# Substitutions in a minibinder against TsaE

The target was the tRNA threonylcarbamoyladenosine biosynthesis protein TsaE from Bacteroidota.

Target sequence: MSSTLLIKVPDQNELNTGLAKHLLELYGDYKIVLCYAPMGAGKTTLIKEFCKALGSTDNFGSPTYSIVNEYKYPGGKIFHFDLYRLKNKEELMDLGIEEYLDSGHYCFFEWPELAEDLIKSKYKKIEIEVNENIRYLRVSNK

Starting binder, a minibinder of 82 residues: ENEEELLKKLKAKYKKAKEEIKKLAEENKDVISVKIYPDGVKVKAKNLEAFEKVLKKYEEVEKKYPVLGVAPFEFSIELENQ

Backbone model:
Amino acid sequence: MSSTLLIKVPDQNELNTGLAKHLLELYGDYKIVLCYAPMGAGKTTLIKEFCKALGSTDNFGSPTYSIVNEYKYPGGKIFHFDLYRLKNKEELMDLGIEEYLDSGHYCFFEWPELAEDLIKSKYKKIEIEVNENIRYLRVSNK
Amino acid sequence: ENEEELLKKLKAKYKKAKEEIKKLAEENKDVISVKIYPDGVKVKAKNLEAFEKVLKKYEEVEKKYPVLGVAPFEFSIELENQ
């Protein structure tokens, strides 16, 4: 069963903790979230807001160089991936990506293209487009 | 079950889903407006509180009638500029 929701907000400032909390409520028990967006569209910001909405109090950094950052929240762990610098699926498999995906913890992905066809379970996809500062989010279940 | 009967059932689910969203807008007409189309629903919310009500209603309706956002039908929610 699949659904798609279009969300239009007036600017990046509206990618806040309140919106993130409601997007998580729409996900129910979906723990894997793929964020497709152009550079500068707010995907890192949105993922940080997801972590805050889940109750994490960790200091959030960009995982661009580390590929994955781990955070704690009351319900367990959150893994924040940035796959931008990966060249191929072999590097992704060397990270042990399947173990993360099977862990039952949250996995939030920036630049998820290499990972999407490796996901065997259900996941949420968020596609962000920007037009004159307006953010258009297409949210779908997979 | 024949193709015509299945389509009729699907149309009935879409109609009920649209009616629930329309009812929410009527109950909150100062801050929520809706446009109903044959192939979709567009909802505008004037503030964050109204926007959150629409998101919660969408989840409730999708659980009851899992047809919102299924192609060719599309559901969109806009938070208006403050």
């Amino acid at each position: 069963m699949s659904s798609t929701l279009l969300i239009k907000v007036p600017d990046q400032n509206e990618l806040n903790t309140g919106l993130a909390k409601h997007l998580l409520e729409l996900y129910g028990d979906y723990k894997i979230v793929l964020c497709y967006a152009p550079m500068g569209a707010g995907k890192t910001t949105l993922i940080k807001e997801f972590c805050k909405a889940l109750g994490s109090t960790d200091n959030f950094g960009s995982p661009t160089y580390s590929i994955v950052n781990e955070y704690k929240y009351p319900g367990g762990k959150i893994f924040h991936f940035d796959l931008y610098r990966l060249k191929n699926k072999e590097e992704l498999m060397d990270l042990g990506i399947e173990e993360y995906l099977d862990s039952g913890h949250y996995c939030f992905f920036e630049w998820p293209e290499l990972a999407e066809d490796l996901i065997k379970s259900k996941y949420k996809k968020i596609e962000i487009e920007v037009n004159e500062n307006i953010r258009y989010l297409r949210v779908s279940n997979k | 079950e024949n193709e015509e009967e299945l389509l009729k059932k699907l149309k009935a689910k879409y109609k009920k889903a649209k009616e629930e969203i329309k009812k929410l807008a009527e109950e909150n007409k100062d801050v929520i407006s809706v446009k109903i189309y044959p192939d979709g629903v567009k909802v505008k919310a004037k503030n964050l509180e109204a926007f959150e009500k629409v998101l919660k209603k969408y989840e409730e309706v999708e659980k009851k009638y899992p047809v919102l956002g299924v192609a060719p039908f599309e559901f969109s929610i806009e938070l208006e500029n403050q």

All structures and effects on binding described here were computed, not measured.

## Leucine 48 to methionine

In the methionine 48 variant, the predicted interaction with the target was strengthened. The starting binder could not be placed reliably, whereas this candidate settled with Met48, in its second helix, grazing the target's Glu14 and Asn16. A flexible, unbranched side chain may have fitted more easily, though such light contact hardly explained the gain. This became the running best.

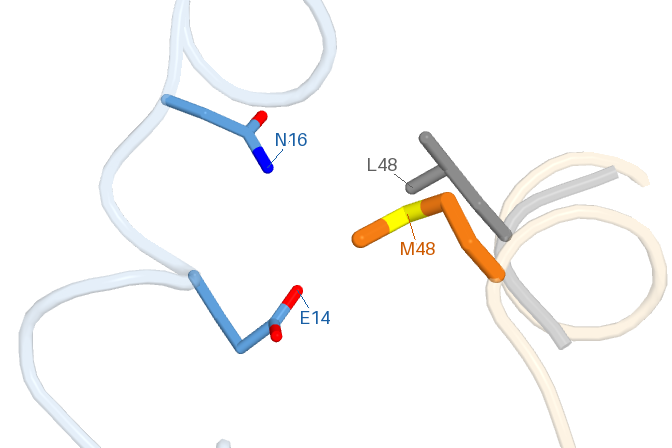
Leucine 48 to methionine near target Glu14 and Asn16, with the old side chain in gray, the new one in orange and target residues in blue. These views use one predicted model apiece and draw its polar contacts as dashes; the description keeps to bonds found in a majority of the models.

## Phenylalanine 51 to tryptophan

When the binder took on tryptophan 51, its predicted engagement was severely impaired. Phe51, in the second helix, had rested against the target's Ile7, but the candidate found no dependable binding position. The larger indole was probably too bulky for this hydrophobic site.

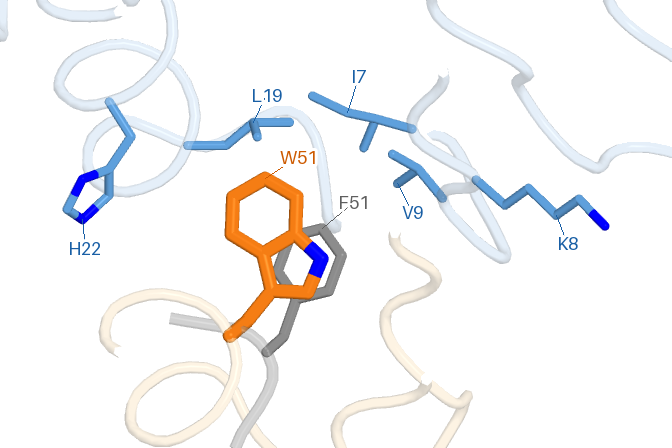
Phenylalanine 51 to tryptophan, with target Ile7, Lys8, Val9, Leu19 and His22.

## Leucine 68 to glutamine

Replacing leucine 68 with glutamine lowered the predicted affinity. This loop leucine had brushed the target's Ser3 and Thr4, while glutamine kept no lasting contact. Target Thr4 exchanged its backbone hydrogen bond with binder Gly69 for bonds with Phe73 and Phe75. Binder Val70 left target Met1 and Ser3, although Leu55 reached target Leu5. The leucine may therefore have mattered for how the loop lay.

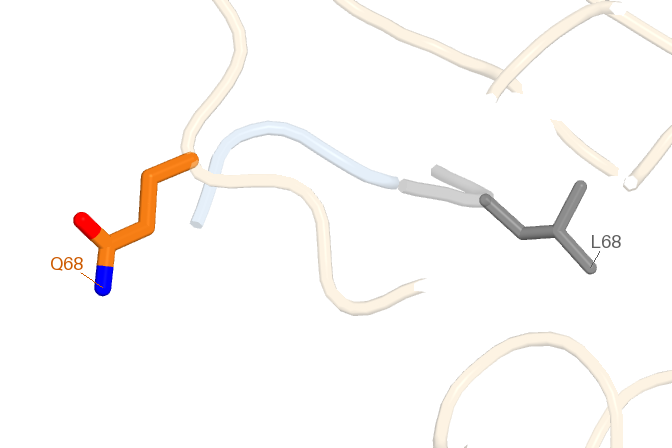
Leucine 68 to glutamine, with the old binder superimposed on the new pose and no target residue near enough to draw.

## Glutamate 78 to tyrosine

Carrying tyrosine 78, the modelled complex appeared much less stable than the running best. Glu78, on the binder's third strand, had lain against the target's Lys8 and formed a salt bridge with it. Tyrosine could not supply that charge, which plausibly explained why the binder no longer docked convincingly.

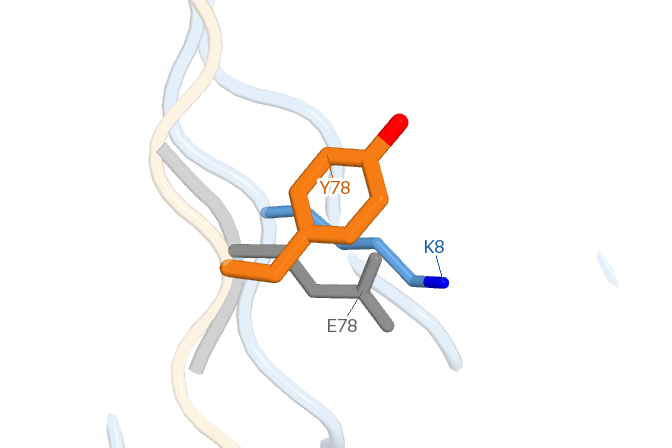
Glutamate 78 to tyrosine beside target Lys8.

## Leucine 68 to arginine

Against the target, the arginine 68 variant was predicted to perform far worse than the running best. Leu68 had made only glancing contact with target Ser3 and Thr4, yet without it the binder's placement became uncertain. As with glutamine, a polar replacement may have unsettled the loop.

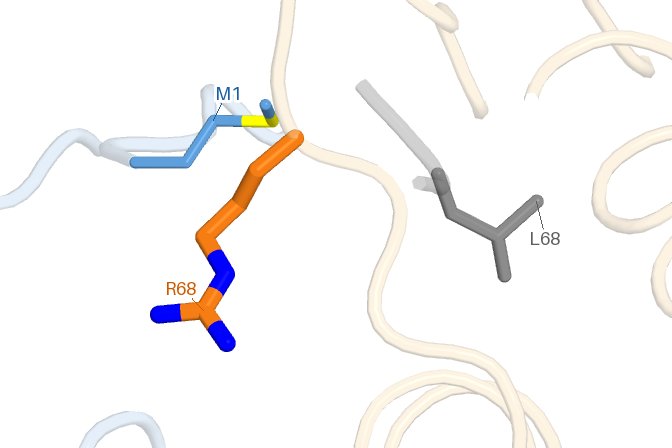
Leucine 68 to arginine near target Met1, with the variant superimposed on the earlier design's pose.

## Glutamate 59 to valine

In the valine 59 variant, the computed interaction was greatly weakened. Glu59, in the second helix, had leaned on the target's Leu26 while sitting near the like charge of target Glu25. Removing that repulsion might have seemed helpful, but no reliable pose remained. Perhaps the site needed glutamate's reach and polar tip, and a β-branched valine also suits a helix less well.

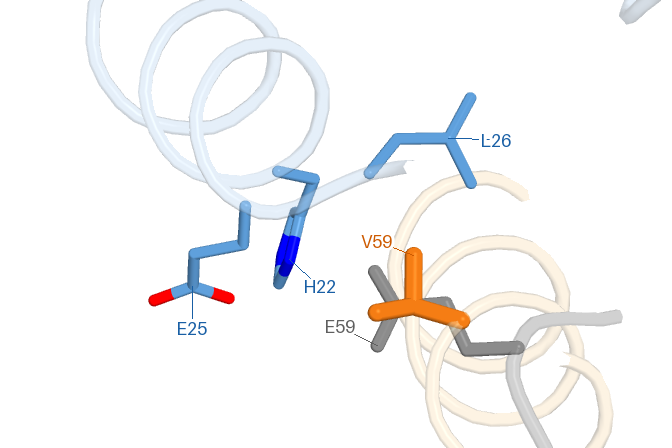
Glutamate 59 to valine, with target His22, Glu25 and Leu26.

## Glutamate 52 to arginine

With arginine at position 52, the binder's expected engagement was badly impaired. Glu52, also in the second helix, had only skimmed Gly18 and His22 of the target's helix. The candidate had no well-defined position on the target, suggesting that a long, positive side chain was hard to accommodate between the helices.

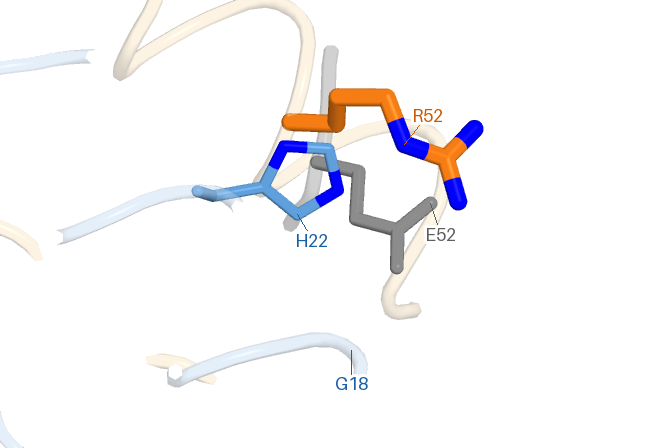
Glutamate 52 to arginine, facing target Gly18 and His22.

## Leucine 55 to methionine

Changing leucine 55 to methionine raised the predicted affinity. From the second helix, Leu55 had pressed against the target's His22. Met55 kept that contact and also reached Ile7 on the target's strand. Its longer, more pliable side chain seemed able to fill the space between strand and helix. It joined Met48 in the running best.

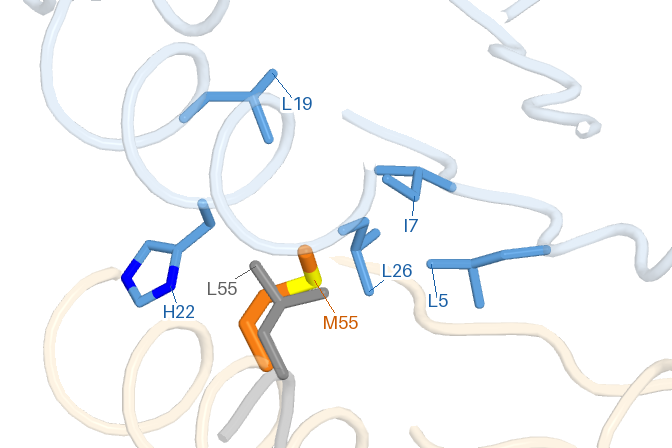
Leucine 55 to methionine among target Leu5, Ile7, Leu19, His22 and Leu26.

## Glutamate 52 to lysine

With lysine 52, the predicted complex looked far less stable than the running best. Lysine made fuller contact with the target's His22 than glutamate had, and binder Glu62 gained a hydrogen bond to target Ser3. These added contacts did not account for the decline. Taken with arginine, the result suggested that length or positive charge was unwelcome here.

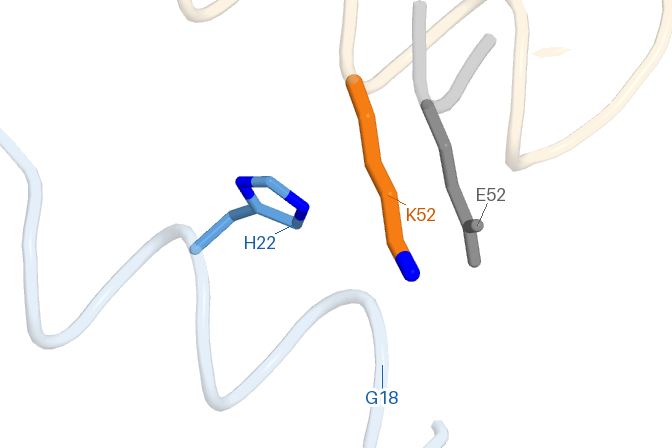
Glutamate 52 to lysine, with target Gly18 and His22.

## Leucine 68 to proline

The proline 68 variant fared far worse than the running best in the predictions. Leu68 had been just within reach of the target's Ser3, and the candidate could not be docked with any certainty. Proline restricts the backbone and lacks an amide hydrogen, so it may have distorted the loop beside binder Gly69.

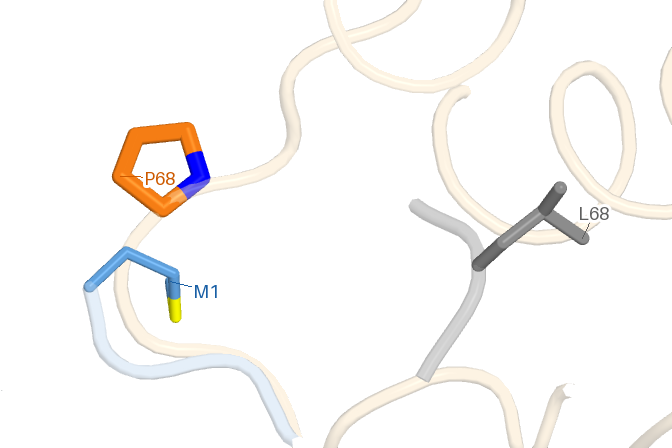
Leucine 68 to proline near target Met1, with the variant overlaid on the earlier design's pose.

## Glutamate 52 to glycine

In the glycine 52 variant, the modelled interaction was strengthened. Position 52 still only grazed the target's His22, but binder Met48, a turn away, now nestled against target Gly18, Leu19 and His22. Binder Tyr58 lost contact with target Leu26, and Leu79 with target Pro10. Removing the side chain probably let the helices seat more closely, which would also fit the results with arginine and lysine. Gly52 was carried forward with both methionines.

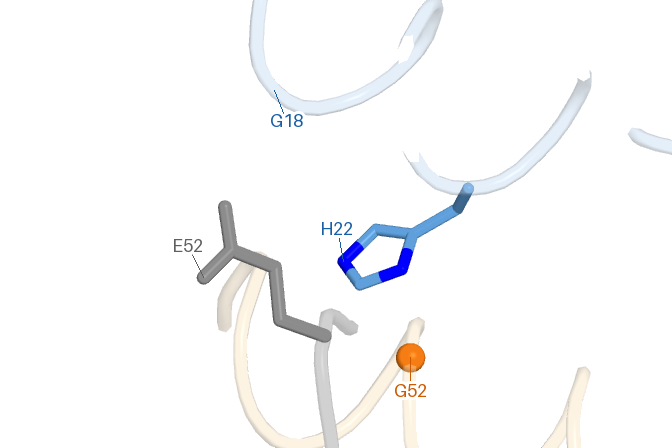
Glutamate 52 to glycine opposite target Gly18 and His22.

## Leucine 68 to proline in the glycine 52 background

When this binder took on proline 68, its predicted engagement was again strongly impaired. Leu68 by now had no persistent target contact, and proline merely brushed target Met1. Backbone pairing with target Thr4 moved from binder Gly69 to Phe75, while Phe51 lost target His22 and Met55 lost target Leu5. New contacts from binder Tyr58 to target Leu26, and a salt bridge from Glu74 to target Arg138, did not compensate. Leucine's role thus seemed indirect, through the shape of the loop.

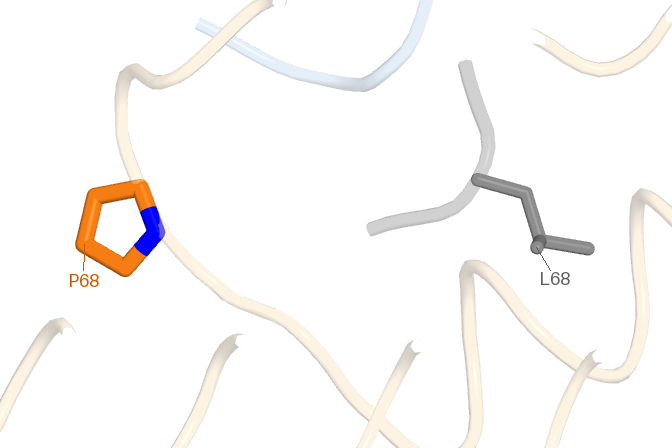
Leucine 68 to proline, with the old binder overlaid on the new pose and no target residue within drawing range.

## Lysine 35 to glutamate

Substituting glutamate for lysine 35 sharply lowered the computed affinity. Neither residue, on the binder's first strand, made steady contact with the target. Even so, binder Phe51 lost target His22, Met55 lost target Leu5, and Gly69 gave up target Thr4 to Phe73 and Phe75. Binder Glu74 also formed a salt bridge with target Arg138. This resembled the rearrangement with proline 68, so the charge reversal may have acted through the binder's own structure.

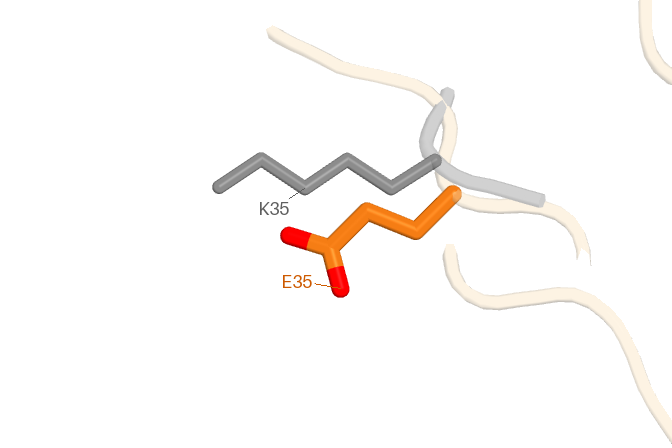
Lysine 35 to glutamate, with no target residue close enough to show.

## Glutamate 59 to phenylalanine

Carrying phenylalanine 59, the modelled complex appeared far less stable than the running best. Glu59 by this stage lay against the target's Leu26 and Tyr27 and was hydrogen bonded to the Tyr27 backbone. A phenyl ring could not make that bond, and no credible pose emerged. As with valine, hydrophobicity seemed a poor exchange for a flexible polar side chain.

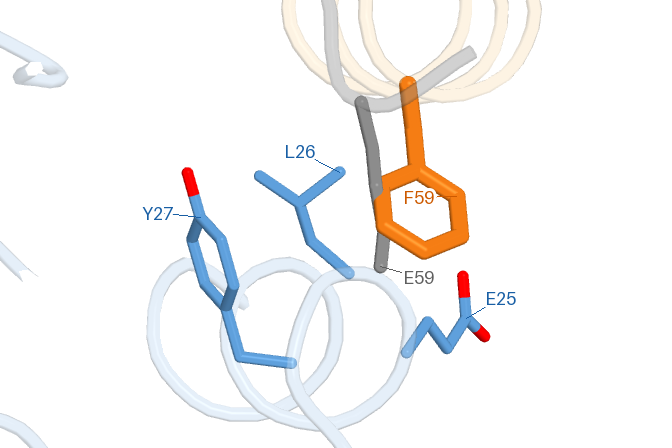
Glutamate 59 to phenylalanine, with target Glu25, Leu26 and Tyr27.

## Lysine 9 to glutamate

Against the target, the glutamate 9 variant was predicted to perform on par with the running best. Position 9, in the binder's first helix, stayed clear of the target with either residue, which probably explained the tolerance. The substitution was not retained.

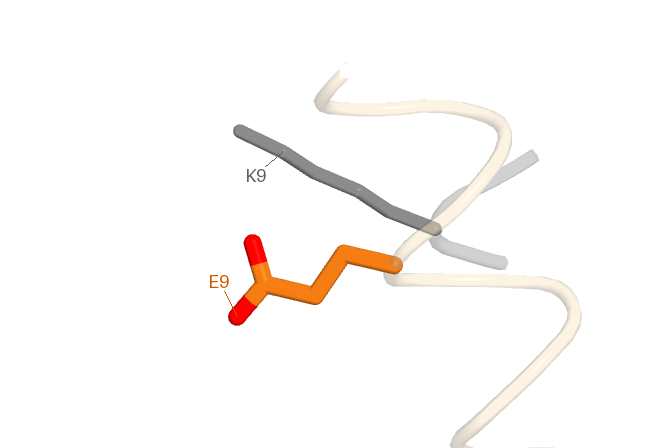
Lysine 9 to glutamate, with no target residue near enough to appear.

## Glutamate 80 to glutamine

In the glutamine 80 variant, the predicted interaction was preserved. Both side chains, in the binder's terminal loop, just reached the target's Pro10, so the charge seemed dispensable. Binder Tyr58 gained contact with target Leu26 and a hydrogen bond to Tyr27, while Met55 lost target Leu23 and Asn81 lost Pro10. These shifts apparently cancelled, and Glu80 stayed.

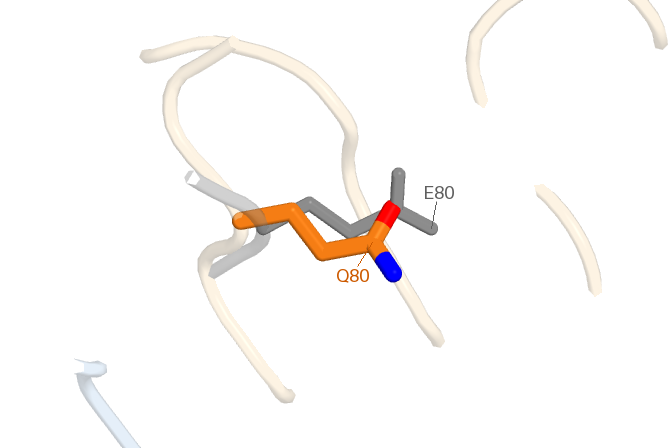
Glutamate 80 to glutamine, with no target residue close enough to draw.

## Glutamine 82 to glutamate

With glutamate at position 82, the binder's expected engagement was essentially unchanged. The terminal glutamine had lightly touched the target's Glu14, and glutamate did not keep that contact, perhaps because the like charges repelled. So marginal a contact seemed to matter little, and the running best stood.

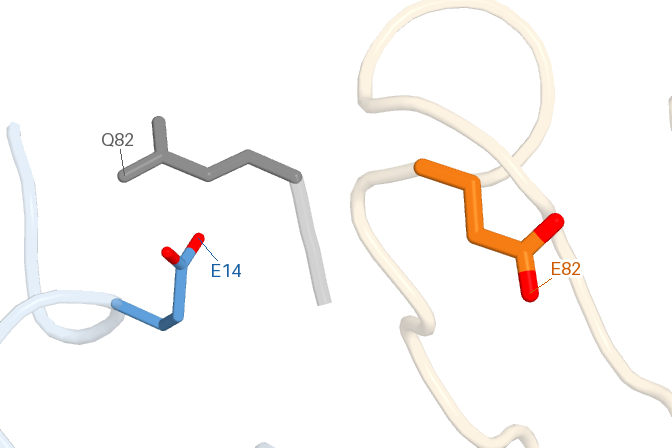
Glutamine 82 to glutamate near target Glu14.

## Asparagine 81 to alanine

When asparagine 81 became alanine, the predicted affinity held steady. Alanine sat against the target's Pro10 just as asparagine had, and binder Tyr58 picked up target Leu26. The amide was apparently unnecessary for this loop contact, but with no gain, Asn81 was kept.

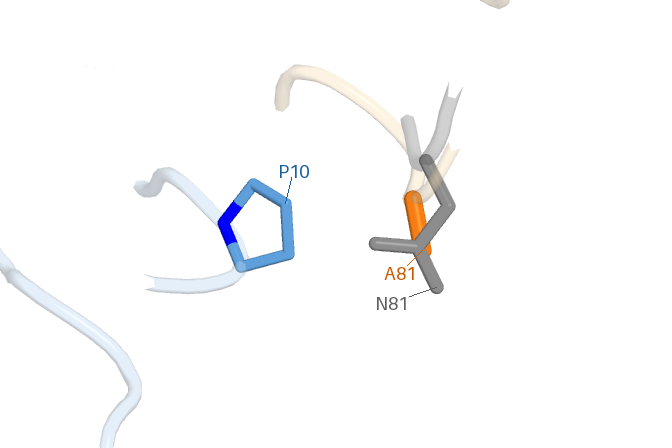
Asparagine 81 to alanine beside target Pro10.

## Glutamate 59 to proline

Carrying proline 59, the computed complex appeared less stable than the running best. Proline kept the contacts with target Leu26 and Tyr27 but lost the hydrogen bond to the Tyr27 backbone. Binder Phe51 left target His22, and Met55 left target Leu5 and Leu23. New links from binder Glu74 to target Arg138, Phe75 to Thr4 and Leu79 to Pro10 did not make up the difference. The missing polar group and strain in the helix could both have contributed, though the contacts did not explain why proline cost less than valine or phenylalanine.

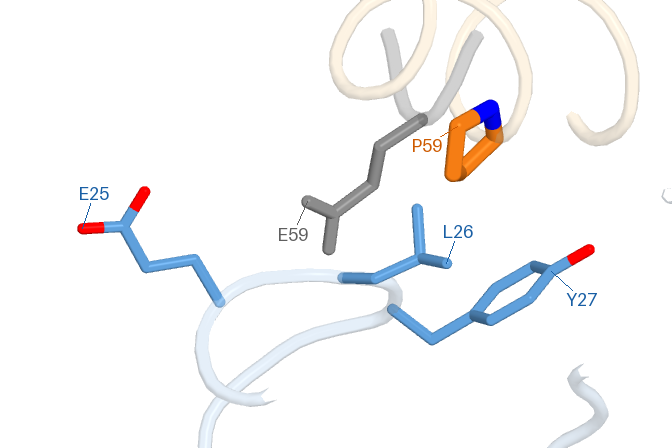
Glutamate 59 to proline, with target Glu25, Leu26 and Tyr27.

## What the predictions favored against TsaE

The best design combined leucine 48 to methionine, leucine 55 to methionine and glutamate 52 to glycine. It was predicted to bind far better than the starting binder, with a confidently modelled interface.

Final sequence: ENEEELLKKLKAKYKKAKEEIKKLAEENKDVISVKIYPDGVKVKAKNMEAFGKVMKKYEEVEKKYPVLGVAPFEFSIELENQ

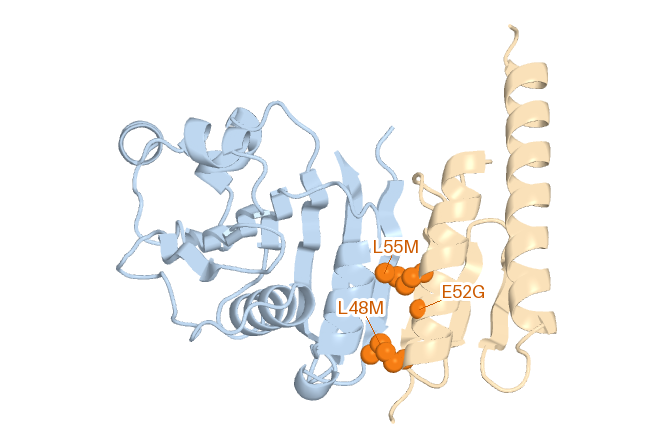
The whole final complex, with the target in pale blue, the binder in pale orange and the side chains that differ from the start as orange spheres.

The predictions favored a hydrophobic face on the binder's second helix, set against the target's N-terminal strand and the helix following it. Flexible methionines suited positions 48 and 55, with Met48 meeting target Gly18, Leu19 and His22, and Met55 spanning target Leu5, Ile7, His22, Leu23 and Leu26. Between them, Phe51 covered target Ile7, Leu19 and His22, and position 52 did best with no side chain. Further along, glutamate was preferred at 59, bonding to the target's Tyr27 backbone, while Tyr58 and Glu62 hydrogen bonded to target Ser3.

The rest of the modelled interface relied on strand pairing. The backbones of binder Phe75, Ile77 and Leu79 bonded to target Leu6 and Lys8, and that of Gly69 to target Thr4. Nonpolar side chains at 75 and 77 covered target Leu5, and an acidic residue at 78 complemented target Lys8.

The predictions argued against tryptophan at 51, long basic residues at 52, nonpolar replacements at 59 and tyrosine at 78. They also favored keeping Leu68 and Lys35, despite their lack of steady target contact, while position 9 and residues 80 to 82 tolerated the substitutions tried.